# Reviewing minibinder substitutions against a periplasmic divalent cation tolerance protein

The target is a periplasmic divalent cation tolerance protein from Burkholderiales.

Target sequence: MLRDDDVVLVISNAPDMLLAKRMAHVLVEDGLAACVNLGAPVLSVYRWKGEVEGADEIPLWIKTTYARHQAVVQTLAQLHPYEVPEIIVLPVIGGIASYLDWVREQSSGVDSQ

Starting binder sequence: NRRIAPEFREEVIEIYRYYALSEQFLKDEGEELTEQEFDALFFAANDYVLDVKRSGGMSGEEKAAMLAAILARFNPRQQRILRKIVALLLRQ

Structure prediction before any mutation:
Amino acid sequence: MLRDDDVVLVISNAPDMLLAKRMAHVLVEDGLAACVNLGAPVLSVYRWKGEVEGADEIPLWIKTTYARHQAVVQTLAQLHPYEVPEIIVLPVIGGIASYLDWVREQSSGVDSQ
Amino acid sequence: NRRIAPEFREEVIEIYRYYALSEQFLKDEGEELTEQEFDALFFAANDYVLDVKRSGGMSGEEKAAMLAAILARFNPRQQRILRKIVALLLRQ
């Protein structure tokens, strides 16, 4: 059972770097996420509407809290251009305390800086 | 990419066009920006302009208040540049 201040990782994949950057900037500037890592392109292989396809995508690794995770998912769904966007939430079961505390501070969405 | 929803295809094309247009416009104006600084200003401006264009009843006072809130995130030089991008994109 996750508590509001537990740190979570939200993962998505964007069709390109420009759209990934847009998502990252909105999330951080709105205080919904402490940090978004944008990765090197990955090759995604999947079946879509009957066909096996491949496409390059940009991974997003979004550090936030359980309290914010629904707002992050909703914001990504509004920005993400896919019909079925990949947006999944994973618990962070531990880490270095100073980093986890920093994530909590930066994901408050208020003047708790 | 066939996974892009049809209703987003025009918006995706437009954001690429506006990004390139804004970058060239600022270069022509003699503004020197890092990529990170330009990205922050462009995305703020673009999101504001999209909100304004999609809102069918936003008053001039409401538009000014929203822009002021966005500008408050930036220093005076960046605010001037942001206003230039906003003006450019509103003409599109």

All structures and binding outcomes described here were computed rather than measured.

## D39R

Binder D39, in helix 2, formed a salt bridge with target K21. With arginine in its place, computed binding went down sharply from that of the starting design, and the complex could not be modelled reliably. Putting a positive charge opposite the lysine probably turned attraction into repulsion.

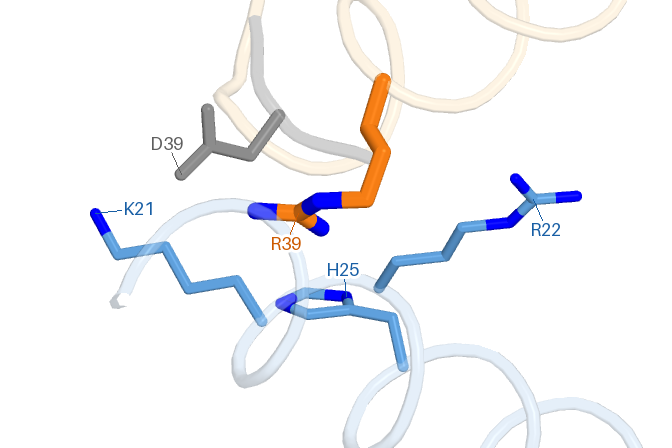
Binder substitution D39R near target K21, R22 and H25, with the old side chain gray, the new one orange and target residues blue. These views use one predicted model apiece and draw its polar contacts as dashes; the text follows the consensus of the predictions, so the two can differ.

## A40G

Binder A40, also in helix 2, only grazed target H25 and E29. Glycine was predicted to be neutral and was not retained. It stayed just as peripheral, suggesting that the methyl group had contributed little. Elsewhere, binder F8 gained a contact with target Q78.

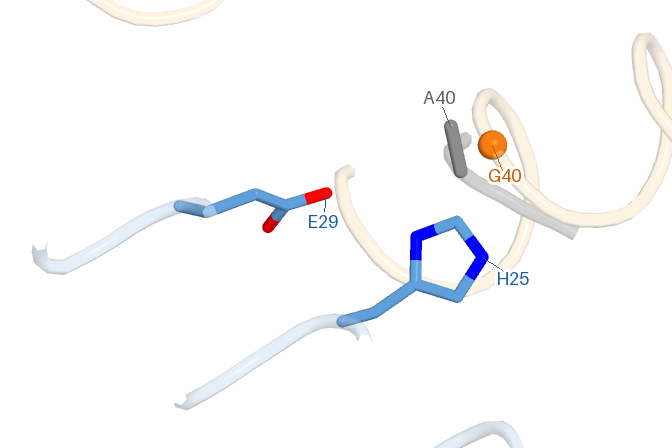
Binder substitution A40G beside target H25 and E29.

## R2Y and R73E

In the binder's N-terminal loop, R2 lay against target W48 and E53, with a backbone hydrogen bond to the former and a salt bridge to the latter. Binder R73, in helix 3, paired with target E29.

Together the substitutions were predicted to weaken binding. Y2 hardly reached its former partners, and E73 made no lasting contact. Each removed a positive charge facing a glutamate, so either could have been responsible.

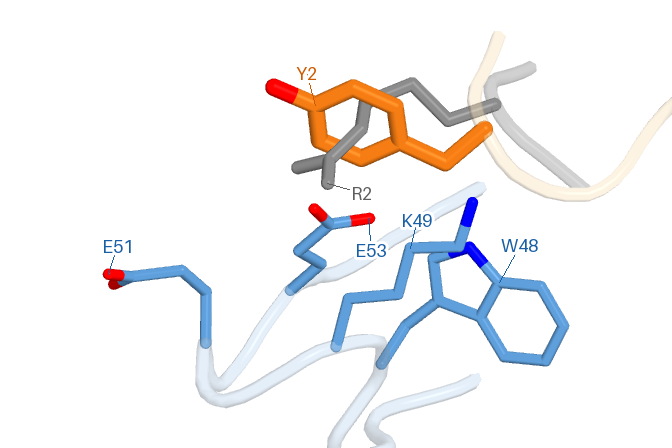
Binder substitution R2Y with target W48, K49, E51 and E53.

## R2Y, E35A and F43M

This variant replaced binder R2, the partner of target W48 and E53, and two helix 2 residues. Binder E35 had formed a salt bridge with target K21, while binder F43 had covered target L18, K21, R22 and H25.

The combination was predicted to be strongly deleterious, and no dependable binding arrangement emerged. Giving up two charge pairs and a broad aromatic contact at once may have left too little to position the binder.

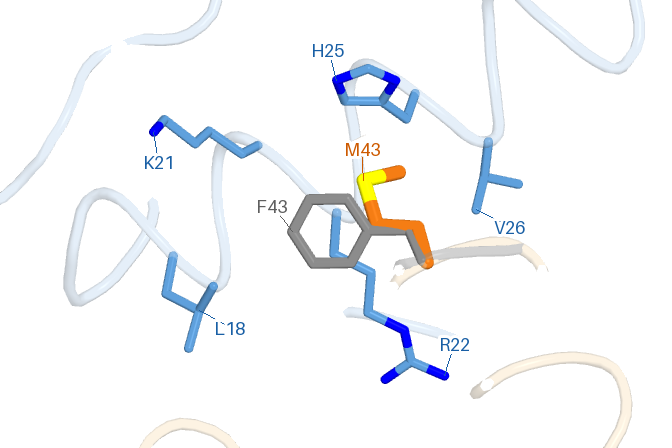
Binder substitution F43M near target L18, K21, R22, H25 and V26, with the variant superimposed on the earlier design's pose.

## N1S and F8K

Binder N1, at the tip of the loop, hydrogen-bonded to target Y82. Binder F8, in helix 1, rested on target P81.

Computed binding went up, making this variant the best design so far. S1 only brushed target Y82, but K8 kept the P81 contact and added hydrogen bonds to the backbone of target A77, Q78 and H80. Carbonyls exposed at the end of a helix suit a lysine's positive tip. That is a plausible source of the gain, although neither substitution was tested alone.

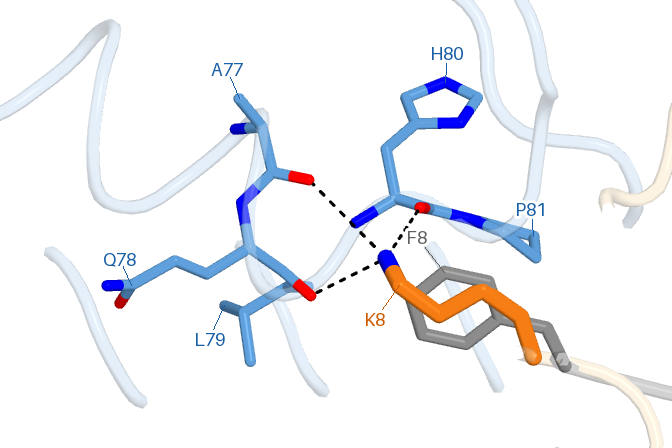
Binder substitution F8K with target A77, Q78, L79, H80 and P81.

## R2K, R3M and L50F

Binder R2 contacted target W48 and E53. Its neighbor R3 lay against target Y46, W48 and Y82, hydrogen-bonded to both tyrosines, paired with target E57 and made a backbone hydrogen bond to target E83. Binder L50, in helix 2, skimmed target R22.

These substitutions were predicted to diminish binding. K2 preserved the arginine's contacts, and F50 had no consistent partner. M3 kept the packing and backbone bond but lost the side-chain hydrogen bonds and salt bridge. Those losses were the likeliest cause, since methionine can mimic arginine's length but not its charged end.

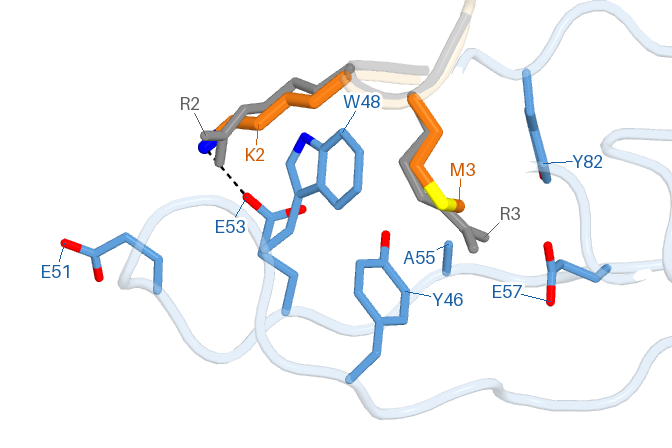
Binder substitutions R3M and R2K among target Y46, W48, E51, E53, A55, E57 and Y82.

## R2Y and F43E

Tyrosine replaced binder R2, beside target W48 and E53, and glutamate replaced binder F43, over target L18, K21, R22 and H25. Computed binding fell steeply, and the binder's placement became uncertain. Although glutamate might seem suited to the nearby basic residues, it probably could not replace the ring's packing. R2Y may have added to the cost.

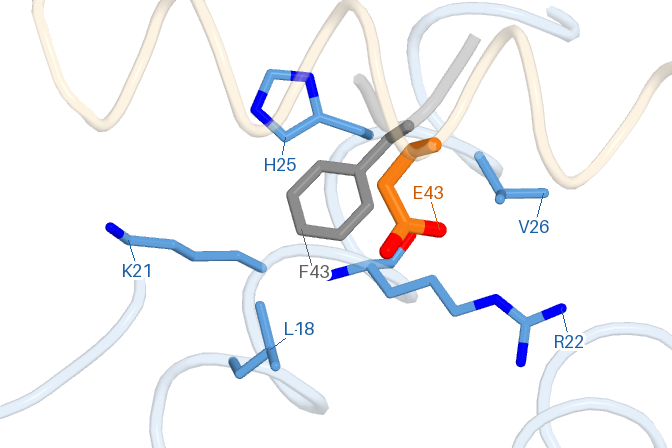
Binder substitution F43E near target L18, K21, R22, H25 and V26, with the variant overlaid on the earlier design's pose.

## E35L and F43Y

Binder E35 paired with target K21, and binder F43 sat against target L18, K21, R22 and H25. Changing both was predicted to weaken binding greatly.

Neither new residue held a contact. Binder Y16 gained packing on target L19, but the salt bridges from binder D39 to target K21 and from binder E11 and D47 to target R22 disappeared. The binder appeared to have shifted, perhaps through the lost charge, the added hydroxyl or both.

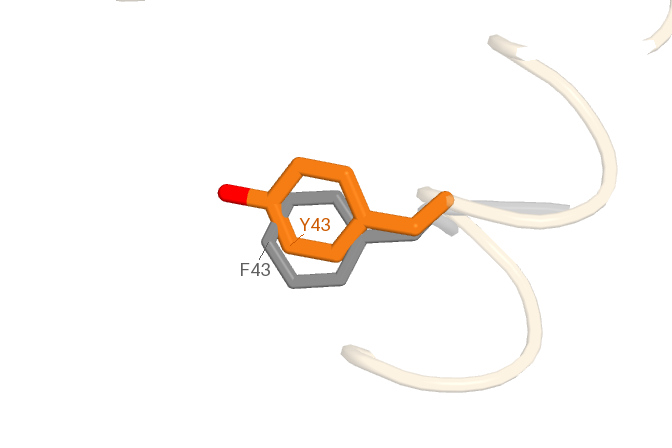
Binder substitution F43Y, with the old binder superimposed on the new pose and no target residue near enough to draw.

## R3M, Y19V and A44Y

Binder R3 engaged target Y46, W48, E57, Y82 and E83. Binder Y19, in helix 1, leaned on target L18, and binder A44, in helix 2, lay at the edge of target E29.

A large drop in computed binding followed. M3 again lost the arginine's polar side-chain contacts, while V19 still reached target L18. Y44 packed against target H25 and E29 and hydrogen-bonded to E29, and binder D47 traded its salt bridge with target R22 for a hydrogen bond to H25. The added contacts apparently could not offset the losses.

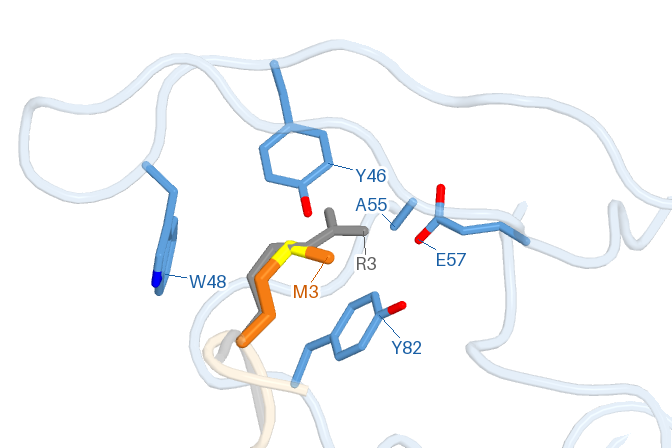
Binder substitution R3M with target Y46, W48, A55, E57 and Y82.

## F43D and D47Y

Binder F43 covered target L18, K21, R22 and H25, and binder D47, one helical turn away, paired with target R22. The two substitutions were predicted to be highly deleterious.

D43 touched only target H25, through packing and a hydrogen bond. Y47 lay against target V26 and E29 and hydrogen-bonded to D30. The shrunken contact at position 43 probably mattered, though its effect was not isolated.

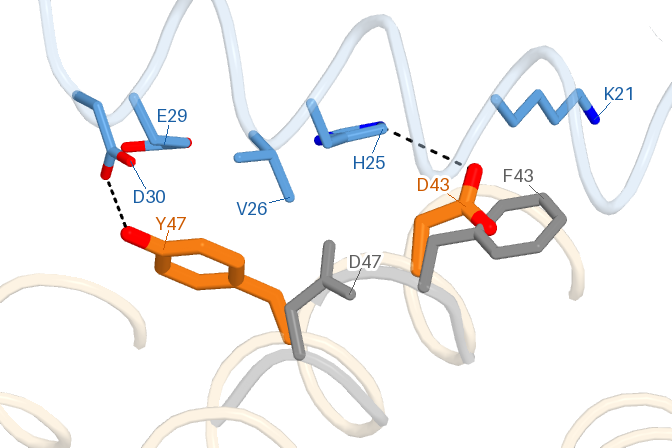
Binder substitutions F43D and D47Y near target K21, H25, V26, E29 and D30, with the old binder overlaid on the new pose.

## D47R

This variant reversed the charge of binder D47, which had formed a salt bridge with target R22. The substitution was predicted to strengthen binding and joined N1S and F8K in the best design so far.

R47 extended across target V26 to pair with target D30. Its length evidently let it reach a different, acidic partner while adding nonpolar contact along the way.

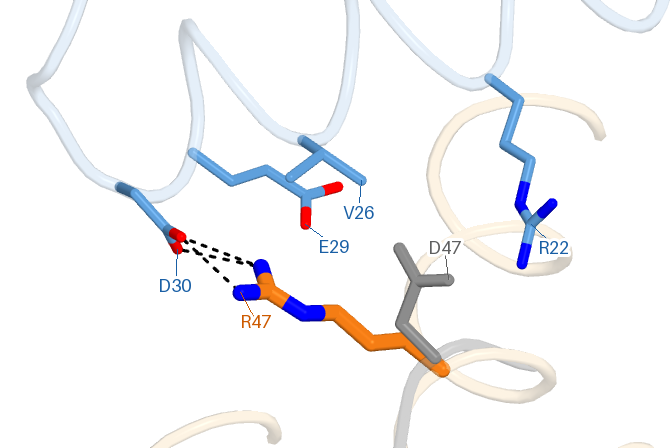
Binder substitution D47R with target R22, V26, E29 and D30.

## R2K, E35L and R47M

Binder R2 now packed and hydrogen-bonded with target W48 and paired with target E51 and E53. Binder E35 paired with target K21, and binder R47 contacted target V26 and D30.

Computed binding went down. K2 kept a backbone bond to target W48 and only the E53 salt bridge, L35 scarcely touched target K21, and M47 retained just V26. Three lost charge pairs probably outweighed a new contact between binder I15 and target L18.

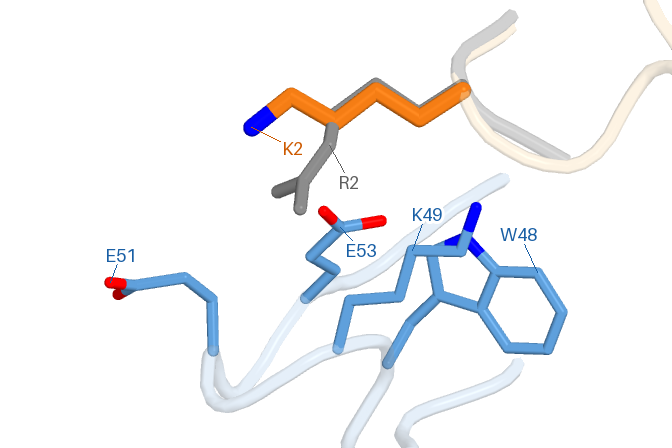
Binder substitution R2K with target W48, K49, E51 and E53.

## Y16H, F43H and Y48W

Binder Y16, in helix 1, hydrogen-bonded to target D16 and lay against D16 and L18. Binder F43 covered target L18, K21, R22 and H25, whereas binder Y48, in helix 2, had no regular contact with the target.

The set was predicted to boost binding, and all three were carried forward. H16 kept the hydrogen bond and packed on target L18 and L19. H43 held target K21, R22 and H25 but released L18, which binder I15 now touched. Binder W48 still had no steady partner. The smaller rings may have allowed a closer fit, but no single substitution could be credited.

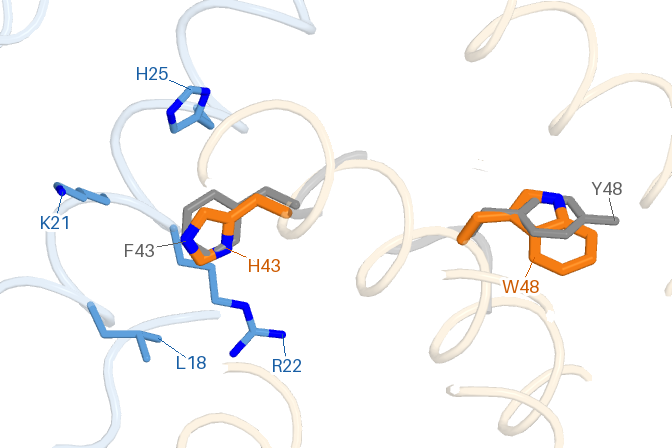
Binder substitutions F43H and Y48W, with target L18, K21, R22 and H25.

## H43Y and A44H

Binder H43 rested on target K21, R22 and H25, while binder A44 only just reached target E29. Enlarging both was predicted to diminish binding.

Y43 kept the packing and added a hydrogen bond to the backbone of target L18. H44 packed against and hydrogen-bonded to target E29, on which binder R73 no longer packed. Crowding is possible, but the contacts did not clearly explain the decline.

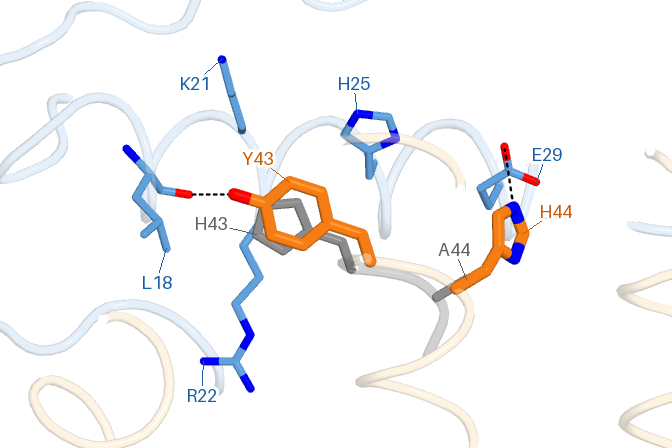
Binder substitutions H43Y and A44H with target L18, K21, R22, H25 and E29.

## L50F

Binder L50 made only glancing contact with target R22. Phenylalanine left computed binding essentially unchanged and was not adopted. The ring was equally marginal, suggesting that this position lay too far out for extra bulk to help.

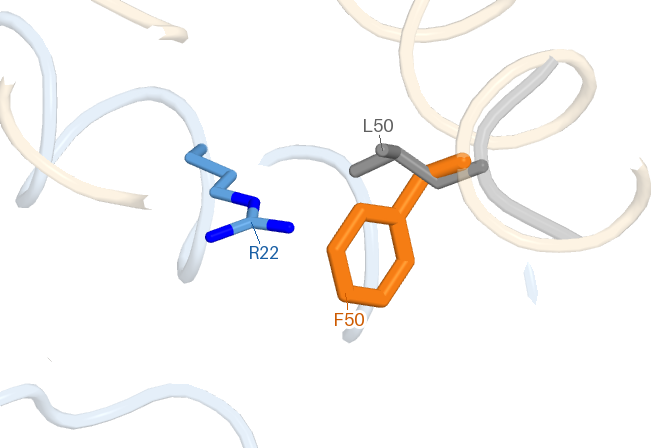
Binder substitution L50F near target R22.

## A5G, A44V and R73Q

Binder A5, in the loop, made a backbone hydrogen bond to target P81 and packed on E83. Binder A44 grazed target E29, while binder R73 both packed and paired with it.

This variant was predicted to be deleterious. G5 kept the backbone bond but lost target E83, V44 remained peripheral, and Q73 made no persistent contact. The missing salt bridge, the missing methyl group or a more flexible loop could each have contributed.

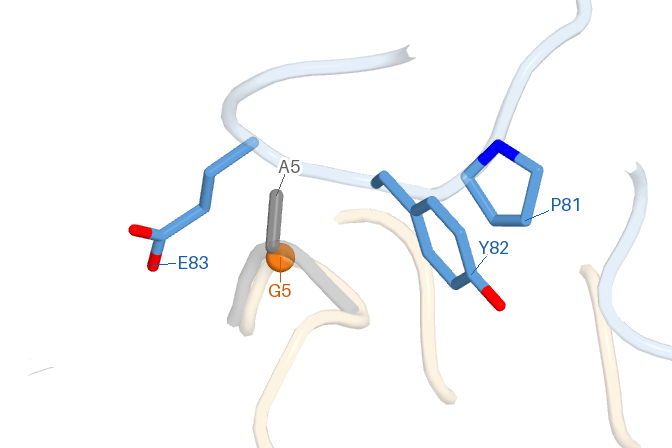
Binder substitution A5G with target P81, Y82 and E83.

## K8R

Binder K8 lay on target P81 and hydrogen-bonded to the backbone of target Q78 and H80. Arginine was predicted to be neutral, so lysine stayed. R8 preserved these contacts and added a bond to the backbone of target L79, suggesting that either long, positive side chain could serve.

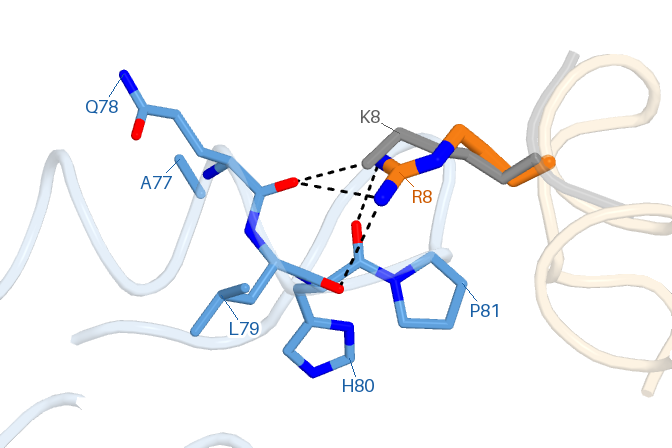
Binder substitution K8R with target A77, Q78, L79, H80 and P81.

## The best design and what the target favors

The best design overall carried N1S, F8K, Y16H, F43H, D47R and Y48W. It was predicted to bind far more strongly than the starting design, with a confidently modelled interface.

Final binder sequence: SRRIAPEKREEVIEIHRYYALSEQFLKDEGEELTEQEFDALFHAANRWVLDVKRSGGMSGEEKAAMLAAILARFNPRQQRILRKIVALLLRQ

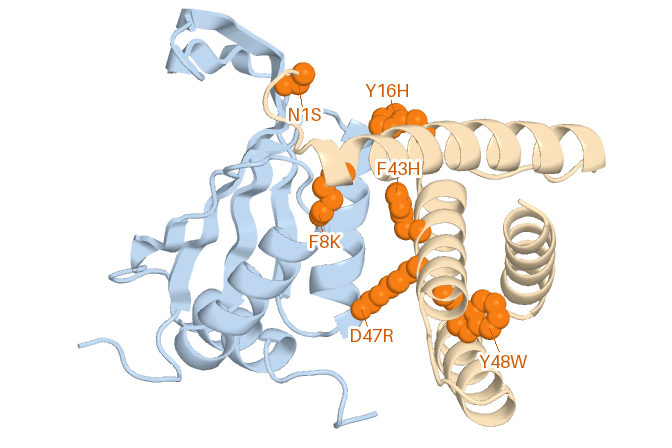
The final complex, with the target pale blue, the binder pale orange and side chains that differ from the start shown as orange spheres.

In the binder's loop, the predictions favor arginines at positions 2 and 3, where they combine packing on target aromatics with salt bridges to target E53 and E57. Binder I4 and A5 support them along target P81 to E83. In helix 1, lysine or arginine at position 8 suits the target backbone around Q78 to H80. Binder V12, I15, H16 and Y19 cover target L18 and L19, with H16 also bonding to target D16 and binder E11 pairing with target R22.

Along the other helices, the predictions favor acids at binder positions 35 and 39 for target K21, and arginines at 47 and 73 for target D30 and E29. Position 43 appears to need a compact ring, histidine or phenylalanine, against target K21, R22 and H25.

The predictions argue most directly against arginine at binder position 39. They also disfavor tyrosine at 2, methionine at 3, larger residues at 44, and acids, methionine or tyrosine at 43, although these were tested only in combinations. Above all, they discourage giving up a salt bridge unless the new side chain can reach another charged partner.